# Reading a nanobody's interface with an oxidoreductase

The target is a deazaflavin-dependent oxidoreductase (nitroreductase family) from Crossiella, possibly a single domain of it: MTYLSSANAAERTLTLAAGPERPKLTYHTDGDRLVVFAAVGGAPQHPNWFHEVLTHPEVTVELDGETFPAVAAVTTGPERYRIWSTAVRRTPALAEYQVRAGARTIPVITLRRREV

The starting binder is a nanobody: QVQLVETGGGLVQAGGSLRLSCATSGFTLSDYVMGWYRQAPGKERELVASITLLGRTNYADSVKGRFTISRDNAKNTISLEMNSLKPDDTAVYYCNIDQSLGEYFDNWGQGTQVTVSS

Computed backbone of the complex, before any changes:
Amino acid sequence: MTYLSSANAAERTLTLAAGPERPKLTYHTDGDRLVVFAAVGGAPQHPNWFHEVLTHPEVTVELDGETFPAVAAVTTGPERYRIWSTAVRRTPALAEYQVRAGARTIPVITLRRREV
Amino acid sequence: QVQLVETGGGLVQAGGSLRLSCATSGFTLSDYVMGWYRQAPGKERELVASITLLGRTNYADSVKGRFTISRDNAKNTISLEMNSLKPDDTAVYYCNIDQSLGEYFDNWGQGTQVTVSS
């Protein structure tokens, strides 16, 4: 509902290095984890970087000039529902993306910094 | 390649009207929430209007009741009708995919200048 300026400092972005893929993603927070969505708008196919995450969940995150290793996890069940519901309340259009995506359930992915 | 081309800006007197147009290519427009943004000198770029896949619109408080966003998916076009313009609306206006979720699209167009004189 509340607009965020996507071009301004208020937008939170990271670069995810997952195999050969280095998408720049808008991120959210859930406790000590970062959250990203493999939405691609309402497109009916998963992005290539999501498939890389499934195969190799140990990834690298670049955020605010810092680069660190992280573990990606695709959320399921009650955890996914909680994060998804919170996201829809903030950005109701996310529900429209899911309807448009049809049978493709938009992945909700957590990134946790891996301790050294 | 995502491309966005903004047109329709110009110089108008306060109280005047303008209609901006955004030609899109390189993506399936009907799959995305779209927005109009503006950036005044010395300020950050801000979202002023958005339109969802189902046509649901939202507006910044500063432009509510004066601006109308619309989309024409068949023509790959997003429009912004601006009425009752104020000097504070002076800015470069840009269209883009809404970037609050998922991938961040850094394919901004050149924008179109709107200048509202006293």
């Amino acid at each position: 509902m509340t607009y965020l300026s996507s071009a301004n400092a208020a937008e939170r972005t990271l670069t995810l290095a997952a195999g050969p893929e280095r998408p720049k993603l808008t991120y959210h927070t859930d406790g000590d984890r970062l959250v990203v969505f493999a939405a691609v708008g309402g497109a009916p196919q998963h992005p290539n970087w999501f498939h890389e995450v499934l195969t190799h969940p140990e990834v690298t995150v670049e955020l605010d000039g810092e680069t660190f290793p992280a573990v990606a996890a695709v959320t399921t069940g009650p955890e996914r529902y909680r994060i998804w519901s919170t996201a829809v309340r903030r950005t109701p259009a996310l529900a429209e993306y899911q309807v448009r995506a049809g049978a493709r359930t938009i992945p909700v992915i957590t990134l946790r910094r891996r301790e050294v | 390649q995502v491309q966005l081309v903004e047109t329709g800006g110009g110089l108008v007197q306060a109280g005047g009207s303008l209609r901006l147009s955004c030609a899109t290519s390189g993506f399936t427009l009907s799959d995305y929430v779209m927005g109009w943004y503006r950036q005044a000198p010395g300020k950050e770029r801000e979202l002023v209007a958005s339109i969802t896949l189902l046509g649901r619109t939202n507006y910044a408080d500063s432009v509510k009741g004066r601006f109308t966003i619309s989309r024409d998916n068949a023509k790959n076009t997003i429009s912004l009708e601006m009425n009752s313009l104020k000097p504070d609306d002076t800015a470069v206006y840009y269209c883009n995919i809404d970037q609050s979720l998922g991938e961040y699209f850094d394919n901004w167009g050149q924008g179109t200048q709107v200048t509202v004189s006293s």

The nanobody's CDR3 loop runs along the target strand carrying Lys24, Thr26 and His28. CDR2 meets the target helix bearing Glu96, Tyr97 and Arg100, while CDR1 reaches both that helix and the loop around Gly42. Numbering is sequential along each chain, without an antibody scheme.

All structures and binding effects here are computed, and none has been tested experimentally. Each variant is compared with the baseline, the best design so far.

## p.Asp31Leu and p.Gln99Asn

What do leucine in CDR1 and a shorter amide in CDR3 do? Predicted binding is stronger, and both changes enter the baseline. Asp31's salt bridge to target Arg100 gives way to Leu31 packing against Arg100 and Ala43, while the backbone bond to target Gly42 survives. Asn99 keeps Gln99's backbone hydrogen bond to target Thr26. Nonpolar contact may compensate for the lost charge pair, though neither change is isolated.

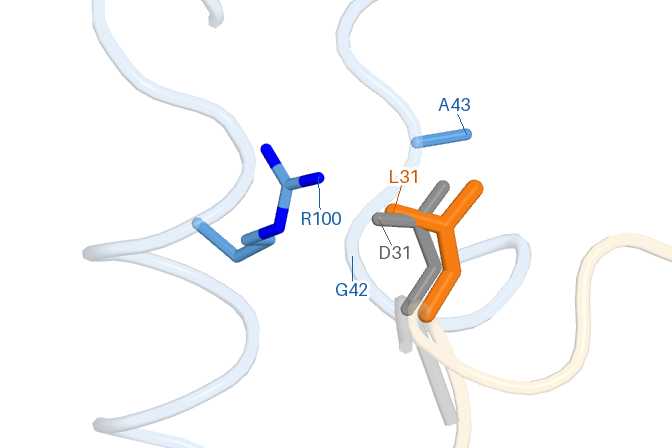
Position 31 in p.Asp31Leu, with the old side chain gray, the new one orange, and target Gly42, Ala43 and Arg100 blue. In every panel, a dashed line is a polar contact in that particular model; only those that persist from model to model count as bonds in the text.

## p.Leu31Asn and p.Tyr104Gly

How do a polar CDR1 residue and a CDR3 glycine fare? The variant is far inferior by the score and cannot be placed reliably. Glycine removes the ring that lies against target Thr13, Lys24 and Leu25, and asparagine probably suits target Ala43 less than leucine does.

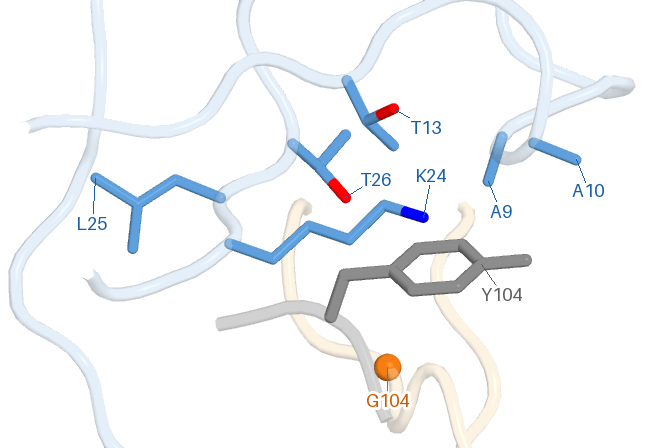
p.Tyr104Gly on the baseline pose, near target Thr13, Lys24 and Leu25.

## p.Leu54Arg and p.Asn99Tyr

Is there room for arginine in CDR2 and tyrosine in CDR3? Predicted binding is much weaker, with no dependable pose. Leu54 and Asn99 make backbone hydrogen bonds to target Glu96 and Thr26, respectively, which larger side chains might disturb.

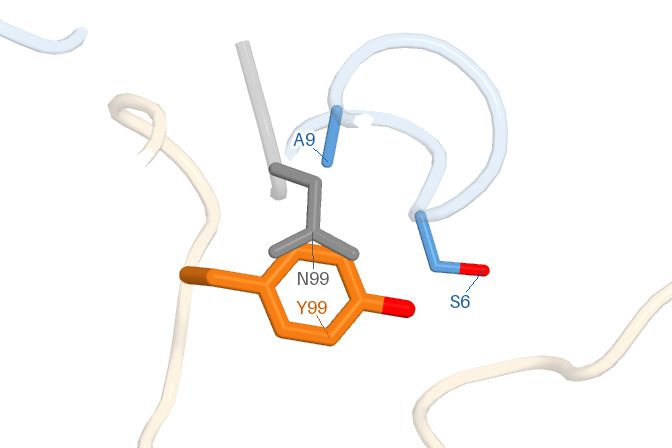
p.Asn99Tyr with target Ser6 and Ala9.

## p.Thr52Lys and p.Glu103Arg

What about positive charges in both CDR2 and CDR3? They are expected to reduce affinity sharply, and the binding geometry is uncertain. Thr52 hydrogen-bonds to target Glu96, and Glu103 to target Trp49. Arginine cannot replace glutamate as an acceptor for tryptophan's NH, one plausible cost.

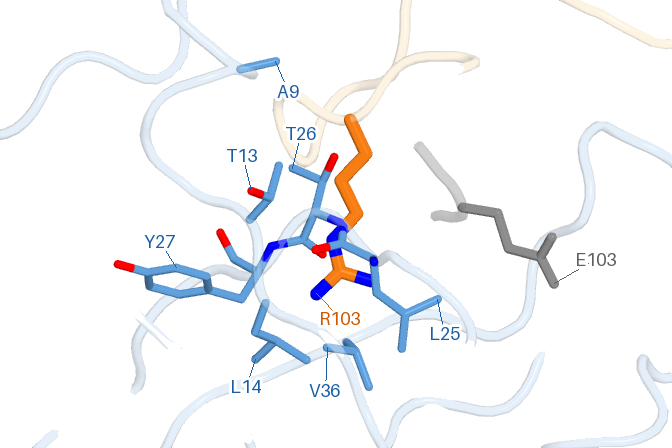
p.Glu103Arg overlaid on the baseline pose, near target Thr13, Leu25 and Tyr27.

## p.Arg56Tyr and p.Gly102Lys

Can CDR2 trade arginine for tyrosine while CDR3 gains lysine? This variant scores as far inferior, without a trustworthy pose. Tyrosine cannot make Arg56's salt bridge to target Glu96. Gly102 pairs backbone to backbone with target Thr26, where a side chain may not fit.

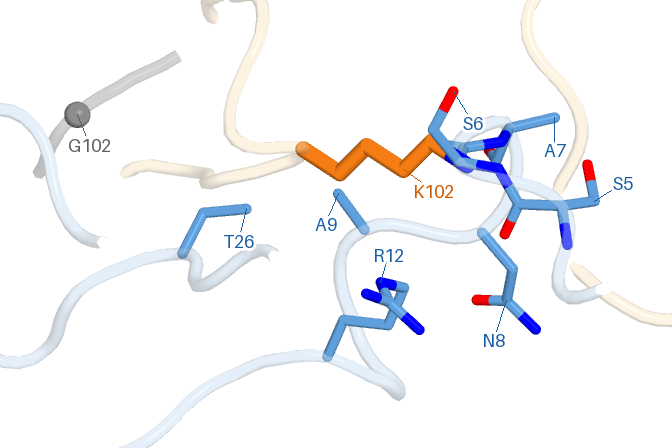
p.Gly102Lys on the baseline pose, beside target Ala9, Arg12 and Thr26.

## p.Leu31Asp and p.Ser100His

What if CDR1 regains aspartate and CDR3 takes histidine? Predicted binding falls steeply, and the placement is unresolved. Leu31's packing on target Ala43 is at stake, as is Ser100's backbone bond to target His28. The starting design accommodates Asp31, which casts some suspicion on histidine.

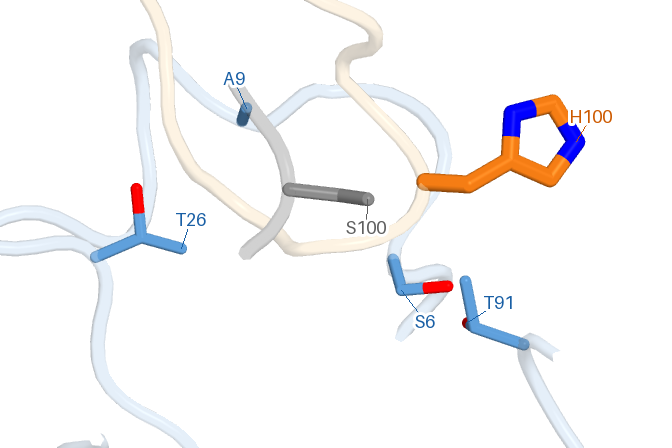
p.Ser100His superposed on the baseline pose, with target Thr26 and Thr91.

## p.Leu53Phe and p.Arg56Tyr

Do two aromatic rings suit CDR2? The pair is expected to reduce affinity greatly. Phe53 touches target Glu96 and Arg100 but lacks Leu53's packing on Tyr97. Tyr56 only grazes target Glu96, and the backbone bonds from binder positions 53 and 54 to that glutamate disappear along with the salt bridge. The loop's hold on the helix appears to loosen.

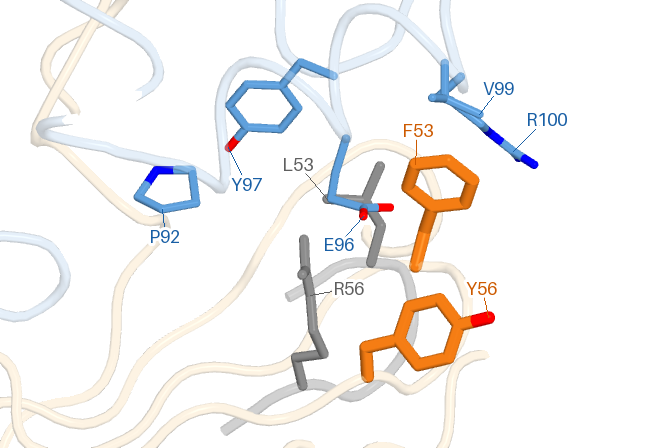
p.Leu53Phe and p.Arg56Tyr beside target Glu96, Tyr97 and Arg100.

## p.Leu31Phe and p.Glu103Trp

How about rings in CDR1 and CDR3 instead? By the score the variant is far inferior, and no clear pose emerges. Phenylalanine may crowd Leu31's place by target Ala43 and Arg100, while tryptophan lacks the carboxylate Glu103 offers target Trp49.

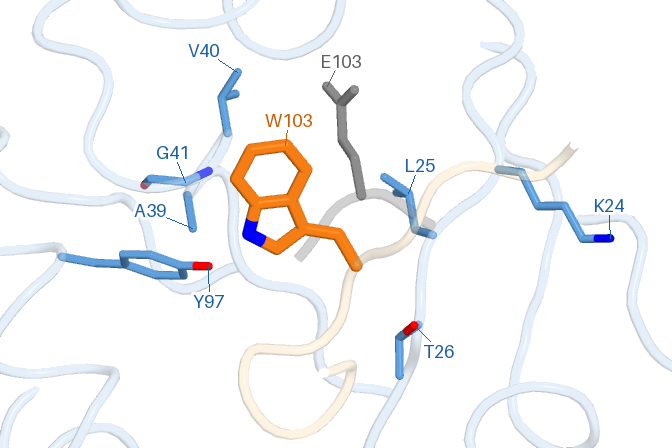
p.Glu103Trp on the baseline pose, among target Leu25, Ala39 and Val40.

## p.Tyr104Trp and p.Asp106Gln

What follows from a larger ring and a neutral amide in CDR3? Predicted binding is much weaker, with the geometry in doubt. Both original residues engage target Lys24, Tyr104 through packing and a backbone bond, Asp106 through a salt bridge. Glutamine removes the charge, and tryptophan may fit differently.

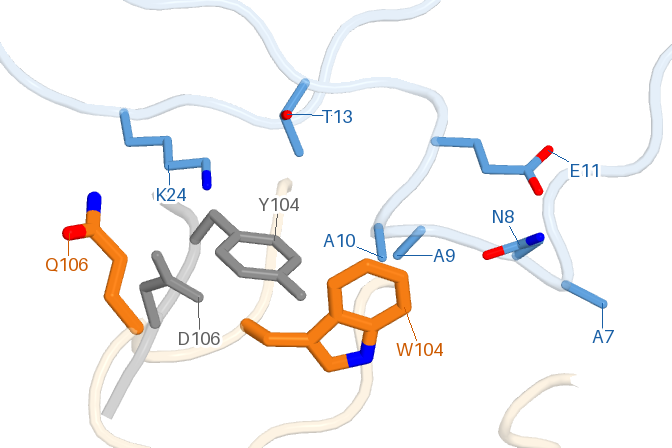
p.Tyr104Trp and p.Asp106Gln laid over the baseline pose, near target Glu11, Thr13 and Lys24.

## p.Tyr32Phe and p.Leu101Val

What happens when CDR1 loses a hydroxyl and a CDR3 side chain shortens? The pair is expected to enhance affinity and becomes the baseline. Phe32 packs on target Val40 and Gly41 as tyrosine does, suggesting the hydroxyl is dispensable. Val101 keeps Leu101's contacts with target Leu94 and Tyr97 and exchanges Thr91 for Phe37. Binder Glu103 gains a backbone bond to target Ala39 and packing on Val40. CDR3 may sit more snugly, but either change could be responsible.

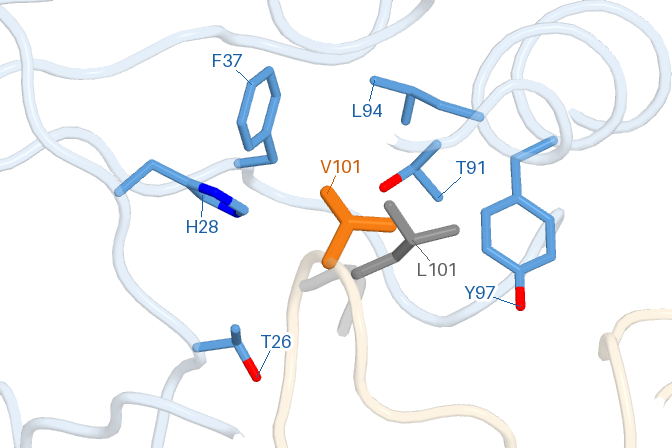
p.Leu101Val among target Phe37, Thr91, Leu94 and Tyr97.

## p.Leu53Trp and p.Gly102Leu

Can CDR2 and CDR3 both take more hydrophobic bulk? The result is far inferior by the score, with no credible placement. Tryptophan may overfill Leu53's space against target Tyr97 and Arg100, and leucine may obstruct Gly102's backbone pairing with target Thr26.

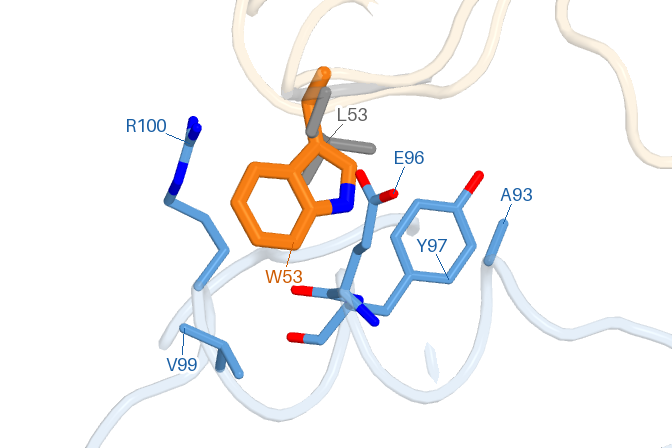
p.Leu53Trp on the baseline pose, facing target Glu96, Tyr97 and Arg100.

## p.Leu54Asn and p.Tyr104Asp

Do small polar residues serve in CDR2 and CDR3? A large loss of affinity is predicted, and the pose is uncertain. Leu54 packs on target Glu96. Tyr104 now hydrogen-bonds to target Glu11, so aspartate both removes a ring and could bring like charges together.

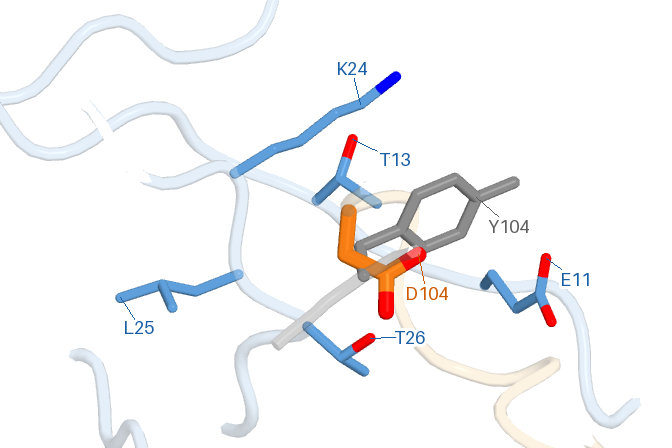
p.Tyr104Asp overlaid on the baseline pose, with target Glu11, Thr13 and Lys24.

## p.Leu53Ile and p.Ser100Gln

What of a leucine isomer in CDR2 and glutamine in CDR3? Predicted binding is weaker. Ile53 retains leucine's contacts and adds packing on target Glu96. Gln100 keeps serine's backbone bond to target His28 and also touches Thr91. These contacts leave the decline unexplained.

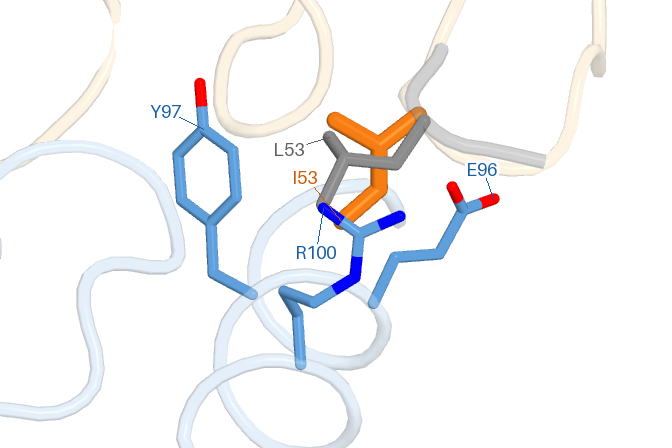
p.Leu53Ile against target Glu96, Tyr97 and Arg100.

## p.Ser30Thr and p.Leu53Tyr

How do threonine in CDR1 and tyrosine in CDR2 compare? They are expected to reduce affinity substantially. Thr30 loses serine's backbone bond to target Arg100. Tyr53 still touches that arginine but gives up leucine's contacts with target Glu96 and Tyr97. Despite new contacts elsewhere, binder Thr52 loses its bond to target Glu96 and Leu31 leaves target Gly42, suggesting both loops shift.

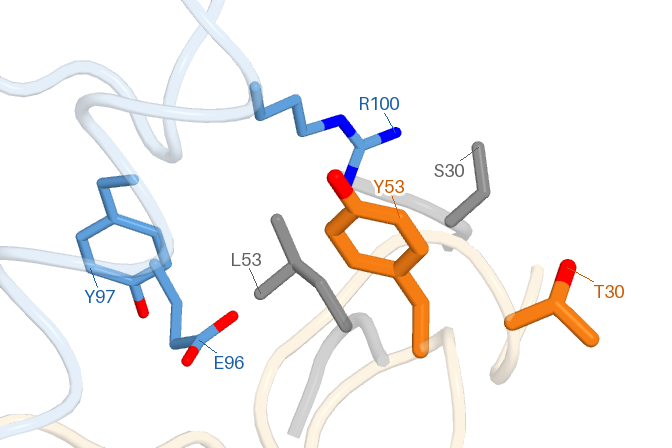
p.Leu53Tyr and p.Ser30Thr with target Glu96, Tyr97 and Arg100.

## p.Leu54Pro and p.Ser100Asp

What do proline in CDR2 and aspartate in CDR3 bring? The score marks them as far inferior, and the complex is poorly defined. Proline lacks the backbone NH that Leu54 probably donates to target Glu96. Aspartate adds charge where Ser100 bonds to target His28.

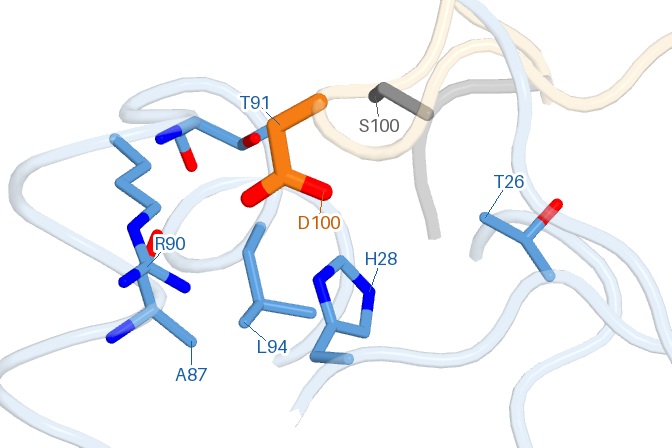
p.Ser100Asp on the baseline pose, near target His28, Arg90 and Thr91.

## p.Glu103Gly and p.Tyr104His

Can neighboring CDR3 residues both shrink? Predicted binding is far weaker, with no reliable geometry. Glycine removes the side chain reaching target Leu25, Val40 and Trp49, and histidine may not span Tyr104's contacts from target Glu11 to Leu25.

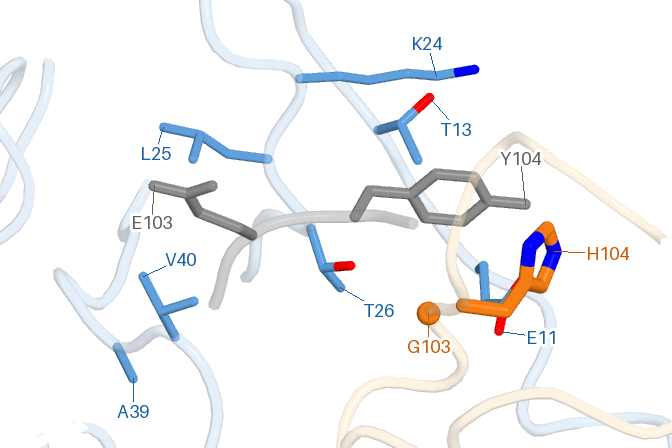
p.Tyr104His and p.Glu103Gly superposed on the baseline pose, with target Glu11, Lys24, Leu25 and Val40.

## p.Leu54Asn and p.Glu103Leu

What if CDR2 turns more polar and CDR3 less so? Affinity is expected to drop markedly, and the pose remains unsettled. Asparagine replaces leucine's nonpolar surface against target Glu96. Leu103 could pack, but its side chain cannot keep glutamate's hydrogen bond to target Trp49.

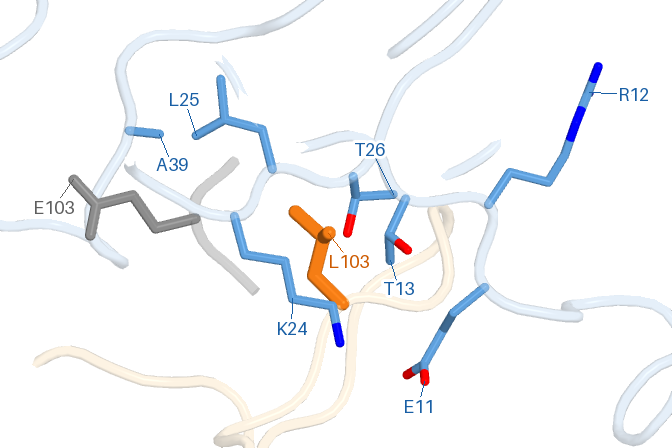
p.Glu103Leu on the baseline pose, near target Lys24, Leu25 and Ala39.

## p.Leu53Phe and p.Asn99Arg

How does phenylalanine in CDR2 fare alongside arginine in CDR3? The variant is far inferior by the score, and its placement is doubtful. A ring again replaces Leu53 against target Tyr97 and Arg100. Arginine could in principle pair with target Glu11, which Asn99 touches, but its length may disrupt the backbone bond to target Thr26.

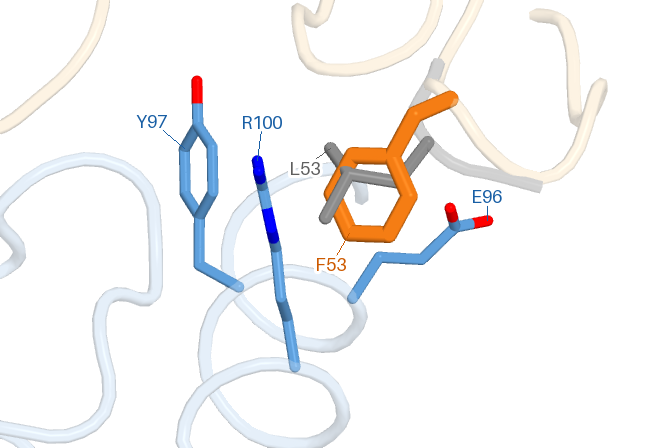
p.Leu53Phe beside target Glu96, Tyr97 and Arg100.

## What this target wants from a binder

The best design carries p.Asp31Leu, p.Tyr32Phe, p.Gln99Asn and p.Leu101Val, and its predicted binding is much stronger than the starting design's: QVQLVETGGGLVQAGGSLRLSCATSGFTLSLFVMGWYRQAPGKERELVASITLLGRTNYADSVKGRFTISRDNAKNTISLEMNSLKPDDTAVYYCNIDNSVGEYFDNWGQGTQVTVSS

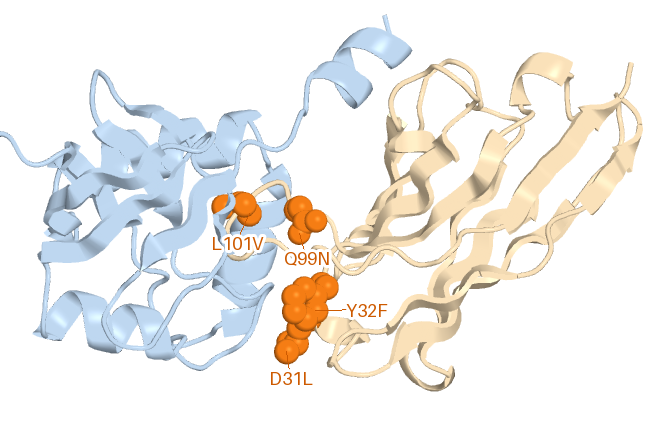
The whole final complex, with the target pale blue, the binder pale orange, and side chains that differ from the start as orange spheres.

Because changes come in pairs, individual preferences are inferences. In CDR3, the predictions favor compact Asn99, Ser100 and Gly102, bonding through the backbone to target Thr26 and His28, and a small hydrophobic Val101 against target Phe37, Leu94 and Tyr97. They also favor Glu103 as an acceptor for target Trp49, Tyr104's ring and hydroxyl near target Lys24 and Glu11, and acidic Asp106 opposite target Lys24.

In CDR2, the preferred arrangement surrounds target Glu96 with Thr52's hydroxyl, Arg56's charge and the backbone of Leu53 and Leu54. In CDR1, it places Ser30 by target Arg100 and nonpolar Leu31, Phe32 and Val33 against the target's Gly42 loop and helix.

The predictions argue against aromatic rings at binder position 53, added bulk at 99, 100 or 102, and replacing Leu54, Arg56, Glu103 or Tyr104. They favor modest nonpolar refinements that leave the backbone hydrogen bonds intact.